Researcher: The target is the sulfurtransferase complex subunit TusB from Pseudomonadota.

Target sequence: MSILHTVNKSPFEKSSLDSCLSMAKEGSALLLIEDGIFAALKGTAKESQMKDASQKLKLYVLGPDLKARGMAEERVIEGVEVVDYAGFVDLAAAYDKVSAWV

Starting minibinder sequence: GPSVAERKAAITKKRKAEYREMGLQMVAKYEKQIAEVRAKGTGAPAKARVAEIQRAMNKAAIPFIQEKGDLLLAELARVQ

Co-folded model of the target and the binder:
Amino acid sequence: MSILHTVNKSPFEKSSLDSCLSMAKEGSALLLIEDGIFAALKGTAKESQMKDASQKLKLYVLGPDLKARGMAEERVIEGVEVVDYAGFVDLAAAYDKVSAWV
Amino acid sequence: GPSVAERKAAITKKRKAEYREMGLQMVAKYEKQIAEVRAKGTGAPAKARVAEIQRAMNKAAIPFIQEKGDLLLAELARVQ
Repeated sequence: MSILHTVNKSPFEKSSLDSCLSMAKEGSALLLIEDGIFAALKGTAKESQMKDASQKLKLYVLGPDLKARGMAEERVIEGVEVVDYAGFVDLAAAYDKVSAWV
Repeated sequence: GPSVAERKAAITKKRKAEYREMGLQMVAKYEKQIAEVRAKGTGAPAKARVAEIQRAMNKAAIPFIQEKGDLLLAELARVQ
């Protein structure tokens, strides 16, 4: 069973990203939304963890939430794909289940 | 006739296409509202209104998609 995981809390304030990454299985995906987008940015303490995760998971970040927080797409870690809301719907339809980590 | 696996695959393809279309229609309504706000102004009030609409879209879309996924899994479990 393939799962689209979503994380909406900053990894610098909550451990939900860490929990998600420990439980997520190869062939699943992670979509970062709201404050979770800070995990997708270059030059942070999470950069190496996210690059490692990209080896087994498909990683995405919601572009509207980046823009709302003033973050340019060029700041996104290589291996994390930026998607819009239509792309979010496509992802949810592509996986067997959506699991939200709050 | 088709196997259980083939019947499950056909149901999945059909339901995922239906749920995707419903989700895109929902998103399109919110994106239209955002475009209308942006057409009227670009200052702080417009940005605040757009953020409000985006939050409403997230609150509506995520539970909708999760519920449809659960309904599909339940439907597939009943295929014999």

Modeller: All the structures and binding outcomes here are computational estimates, and none has been measured.

Researcher: What does Arg20Ser, in the binder's first helix, do?

Modeller: It is predicted to impair binding greatly. Arg20 forms a salt bridge with target Asp90 and rests against target Ala93. Serine is short and uncharged, so it probably does neither, though the mutant has no reliable modelled pose. Arg20 stays.

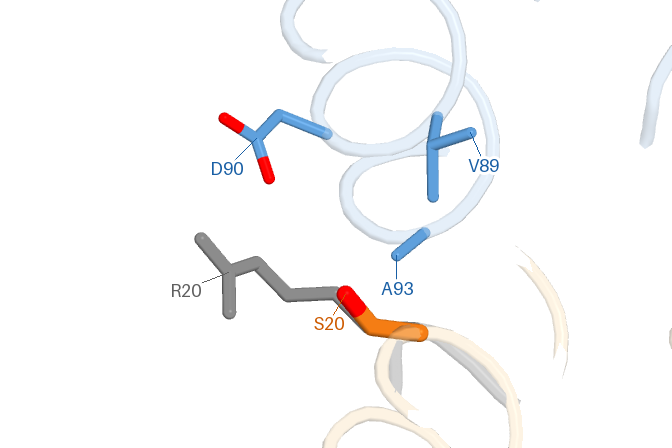
Arg20Ser is overlaid on the earlier design's pose, with the old side chain in gray, the new in orange, and target Val89, Asp90 and Ala93 in blue. Only one of the repeated predictions is pictured each time, with dashes for its possible hydrogen bonds; some don't hold up in repeat predictions, and the text doesn't count them.

Researcher: And Met57Ser, in the second helix?

Modeller: This mutant is predicted to bind worse than the start. Met57 lies against target Tyr85, and a small polar serine would probably leave that ring less covered. Its pose is too uncertain to show this. Met57 is retained.

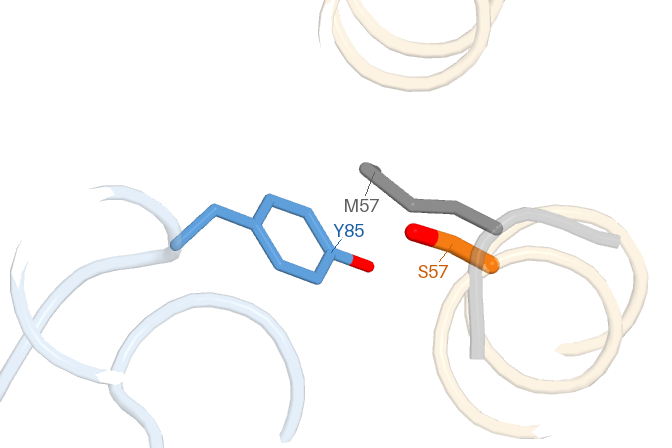
Met57Ser is shown with target Tyr85.

Researcher: What about Ala51Met, also in the second helix?

Modeller: Predicted binding is greatly improved, making this the best design so far. Ala51 has no consistent target contact, while methionine just reaches target Ala68 and Arg69. Binder Arg55 now meets target Glu34, and binder Asn58 gains contact with target Ile33 and a hydrogen bond to Glu34, although binder Lys16 loses its salt bridge. The longer side chain may help seat this stretch of helix. Met51 is carried forward.

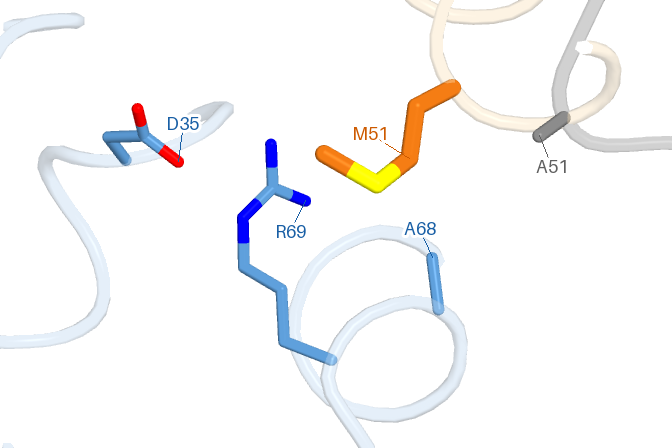
Ala51Met is shown with target Asp35, Ala68 and Arg69.

Researcher: How does Met51Ser compare with that design?

Modeller: It is predicted to bind far worse, so Met51 stays. Serine only grazes target Ala68, and the contacts of binder Arg55 with target Glu34 and binder Asn58 with target Ile33 disappear. Both alanine and serine seem too short to support that arrangement.

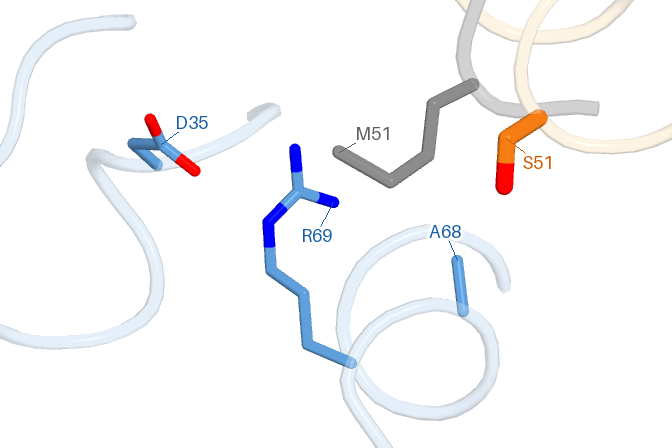
Met51Ser appears beside target Asp35, Ala68 and Arg69.

Researcher: Suppose Val27Met in the first helix is paired with Gln66Glu in the second.

Modeller: The pair is expected to hurt a great deal, and neither is kept. Val27 touches target Tyr85, and methionine extends that contact to Phe88 and Val89. However, Gln66 hydrogen-bonds to the target backbone at Ala92 and Val98, whereas glutamate merely brushes Val98 and Ser99. The lost bonds may outweigh the added packing, but this mutant cannot separate the two replacements.

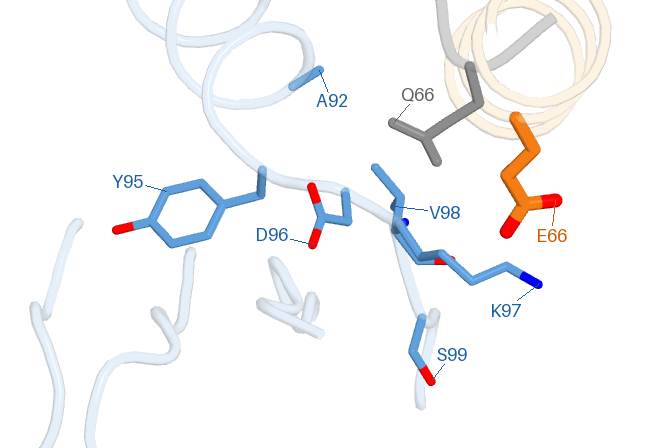
Gln66Glu is shown with target Ala92, Tyr95, Asp96, Lys97, Val98 and Ser99.

Researcher: What happens with Arg55Leu in the second helix?

Modeller: Predicted binding is reduced, and Arg55 remains. Both side chains lie against target Glu34, but leucine puts a nonpolar group beside the acid. Arginine's positive charge probably suits that neighbour better, even without a modelled salt bridge.

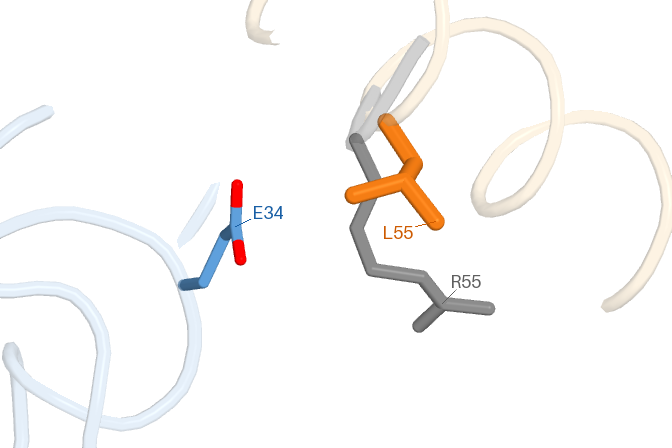
Arg55Leu appears beside target Glu34.

Researcher: And Gln66Ile?

Modeller: It is predicted to impair binding severely. Glutamine's hydrogen bonds to the target backbone give way to a faint contact with target Val98. Isoleucine's side chain cannot form hydrogen bonds, which plausibly explains the loss. Gln66 stays.

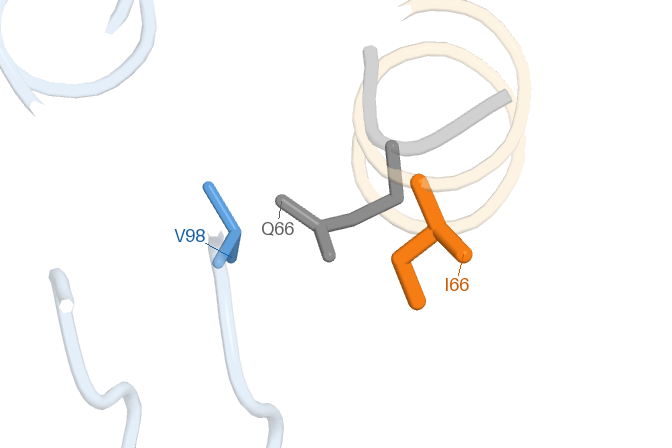
Gln66Ile is shown near target Val98, with the old binder overlaid on the new pose.

Researcher: How does Arg20Lys fare?

Modeller: This mutant is predicted to bind much worse, so arginine stays. Lysine keeps the salt bridge to target Asp90, but rests against Val89 instead of Asp90. Charge alone appears insufficient. Arginine's broad, flat tip may fit better, though the contacts do not explain so large a difference.

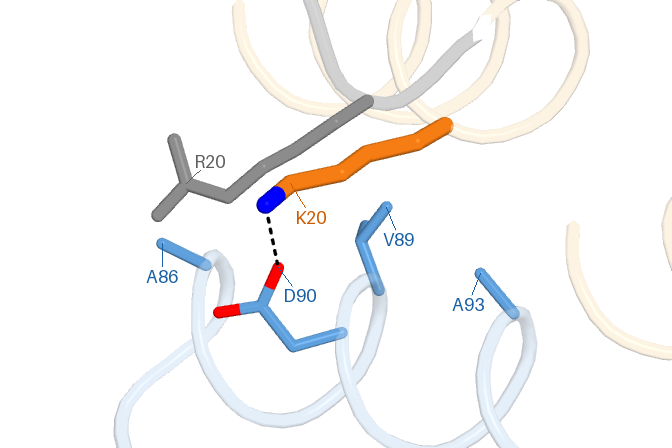
Arg20Lys is shown with target Ala86, Val89, Asp90 and Ala93.

Researcher: What about Leu24Ala in the first helix with Ile65Val in the second?

Modeller: Predicted binding is sharply reduced, and both are dropped. Leu24 covers target Ala86 and Val89, while alanine makes no stable contact. Ile65 meets target Val89, Ala92 and Ala93, while valine keeps only Ala92. Both replacements withdraw nonpolar bulk from the same target helix, a likely cause, though their separate shares are unknown.

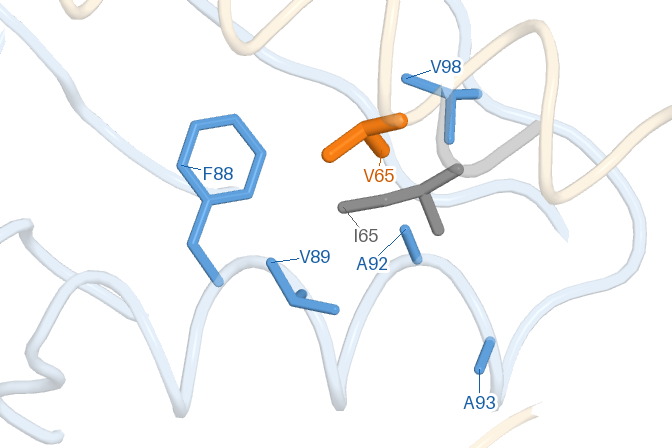
Ile65Val is shown with target Phe88, Val89, Ala92, Ala93 and Val98.

Researcher: What does Ala61Leu do in the second helix?

Modeller: It is expected to hurt, so the best design so far keeps alanine. Either residue sits against target Phe88. Elsewhere, binder Glu31 loses contact with target Tyr85 and binder Ile62 with target Val98, while binder Lys16 gains backbone hydrogen bonds. The extra bulk may shift the fit, but the contacts give no clear cause.

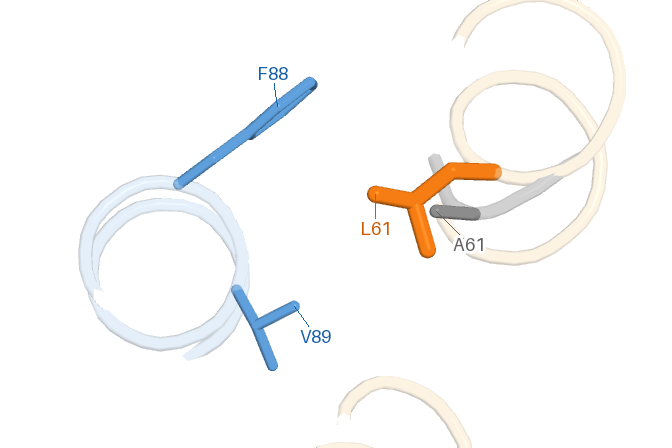
Ala61Leu appears beside target Phe88 and Val89.

Researcher: And Arg55Asn?

Modeller: That mutant is predicted to bind far worse, and Arg55 stays. Asparagine still touches target Glu34, but binder Gln54 loses its hydrogen bond to the backbone of target Pro64, as it does with Leu55. Since polar and nonpolar neutral residues both fall short, arginine's charge or reach probably matters.

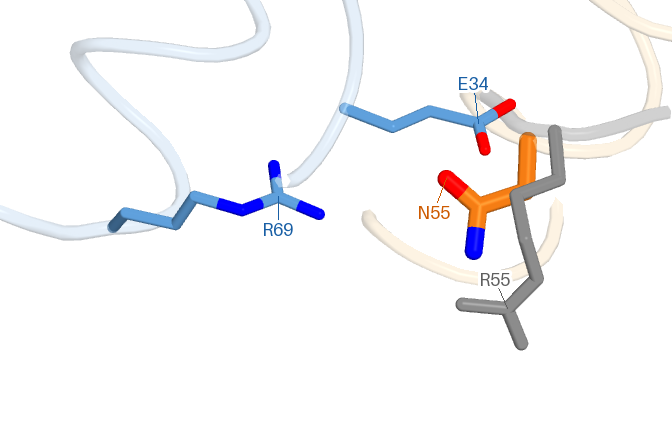
Arg55Asn is shown with target Glu34 and Arg69.

Researcher: What is the effect of Gln66Glu alone?

Modeller: Predicted binding is greatly reduced, so it is not kept. Glutamate lies against target Val98 but loses the backbone hydrogen bonds. Glutamine's amide can donate hydrogen bonds to backbone carbonyls, which neither charged glutamate nor isoleucine can do with its side chain. This replacement could account for the earlier pair's result, leaving the effect of Val27Met unresolved.

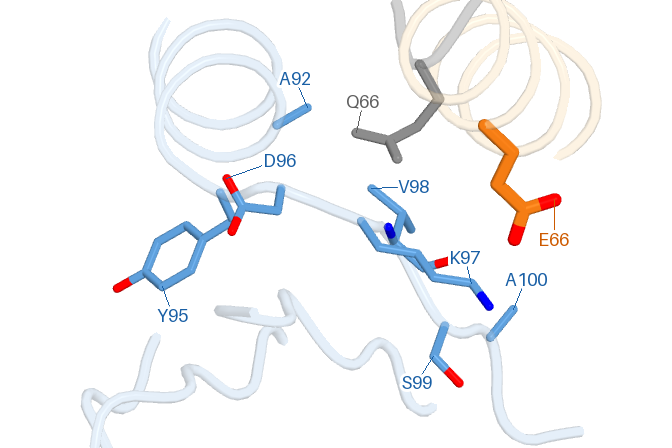
Gln66Glu is shown with target Ala92 and the stretch from Tyr95 to Ala100.

Researcher: How about Ile62Ser in the second helix?

Modeller: It is expected to hurt badly. Ile62 nestles against target Phe88 and Val98, whereas serine only skims Val98 and Ala100. That nonpolar patch seems to need a substantial hydrophobic partner, and isoleucine is retained.

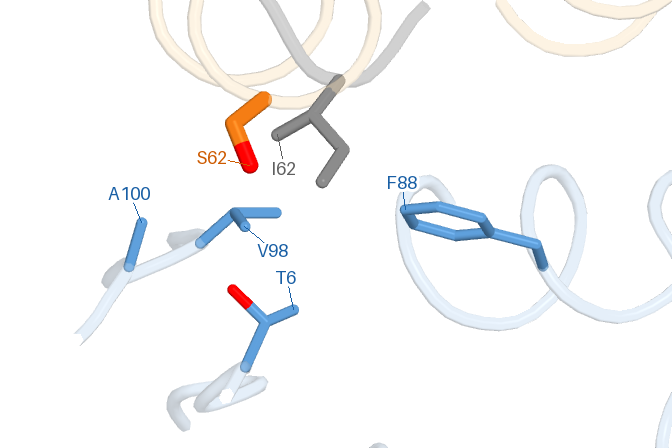
Ile62Ser appears with target Thr6, Phe88, Val98 and Ala100.

Researcher: And Ile65Phe?

Modeller: It is predicted to improve binding and joins Met51 in the best design so far. Phenylalanine meets the same target residues as isoleucine, Val89, Ala92 and Ala93, and its broad ring may cover the small alanines more fully. Other contacts shift too: binder Lys16 regains its salt bridge with target Asp96, and binder Ile62 trades target Val98 for Thr6.

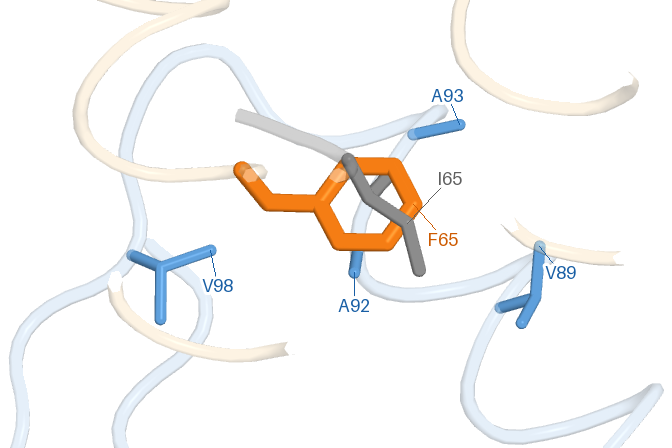
Ile65Phe is shown with target Val89, Ala92, Ala93 and Val98.

Researcher: What happens with Ala61Leu and Pro63Glu together in the second helix?

Modeller: This mutant is predicted to bind better, and both replacements are carried forward. Leu61 keeps alanine's contact with target Phe88 and adds Val89, while binder Asn58 gains a hydrogen bond to target Asp65. Neither proline nor glutamate at binder position 63 consistently touches the target, but removing a proline could make the helix more regular. Ala61Leu alone is predicted to hurt in the Ile65 design, so the difference could reflect Glu63, the presence of Phe65, or both.

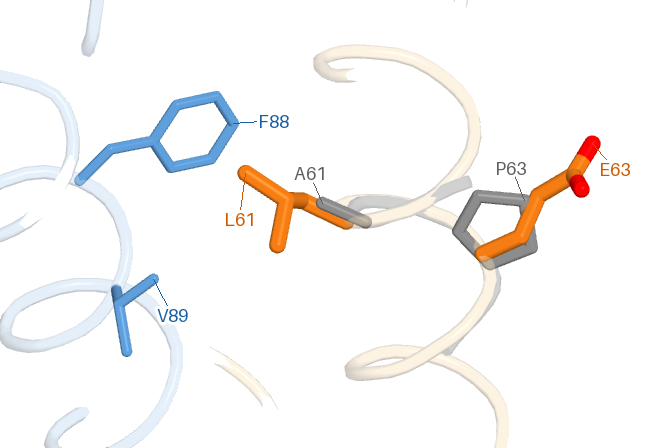
Ala61Leu and Pro63Glu are shown with target Phe88 and Val89.

Researcher: What about Gly23Phe in the first helix?

Modeller: It is predicted to impair binding, so Gly23 stays. Glycine hardly reaches target Val89, while phenylalanine rests against it, and binder Arg20 and Ile62 also gain contacts. These gains do not explain the result, and they show that more contact need not mean better predicted binding.

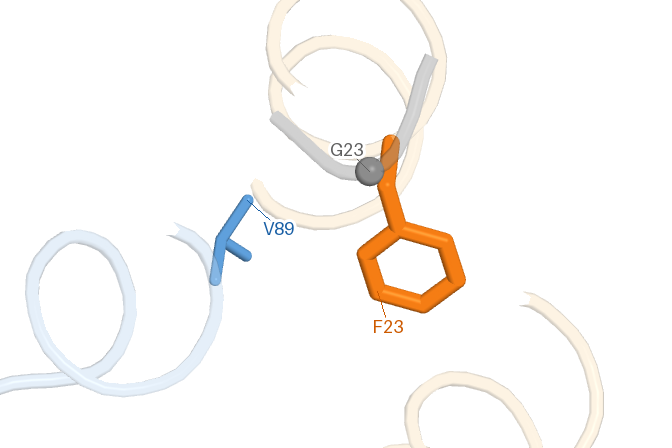
Gly23Phe appears beside target Val89.

Researcher: And Lys16Asp, in the same helix?

Modeller: Predicted binding is essentially unchanged, and Lys16 is kept. Lysine has a salt bridge with target Asp96 and a hydrogen bond to the backbone of target Ala94, while aspartate only grazes Ala93. Binder Lys68 gains a hydrogen bond to the backbone of target Ala93, which may compensate. Lys16's contacts also come and go among the mutants, suggesting that they contribute little.

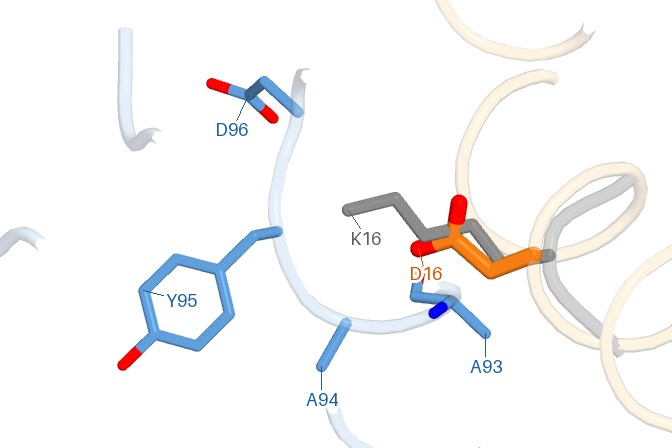
Lys16Asp is shown with target Ala93, Ala94, Tyr95 and Asp96.

Researcher: Which design ranks best overall?

Modeller: The one carrying Ala51Met, Ala61Leu, Pro63Glu and Ile65Phe. It is predicted to bind far better than the start, and its interface is modelled with confidence.

Its sequence is: GPSVAERKAAITKKRKAEYREMGLQMVAKYEKQIAEVRAKGTGAPAKARVMEIQRAMNKALIEFFQEKGDLLLAELARVQ

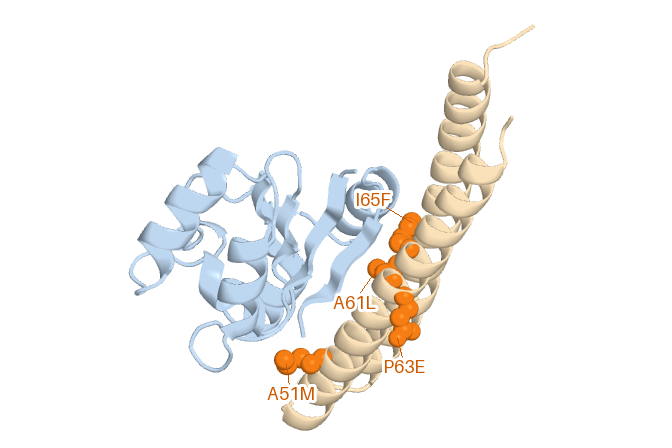
The whole final complex shows the target in pale blue, the binder in pale orange, and the side chains that differ from the start as orange spheres.

Researcher: What does this target want from a binder?

Modeller: The predictions favor hydrophobic cover for the target helix from Tyr85 to Ala93, supplied by binder Met57, Ile62 and an aromatic Phe65, probably with help from Leu24. They also favor a long methionine at binder position 51, near target Ala68. Leu61 and Glu63 are supported only as a pair alongside Phe65.

The favored polar residues are specific: binder Arg20 against target Asp90, binder Arg55 beside target Glu34, and binder Gln66 bonding to the backbone of target Val98. Even similar residues, lysine at 20 or glutamate at 66, are expected to hurt greatly, whereas position 16 tolerates a charge reversal. The predictions argue against shrinking the hydrophobic contacts, removing the charge at 55, or putting a bulky ring at 23.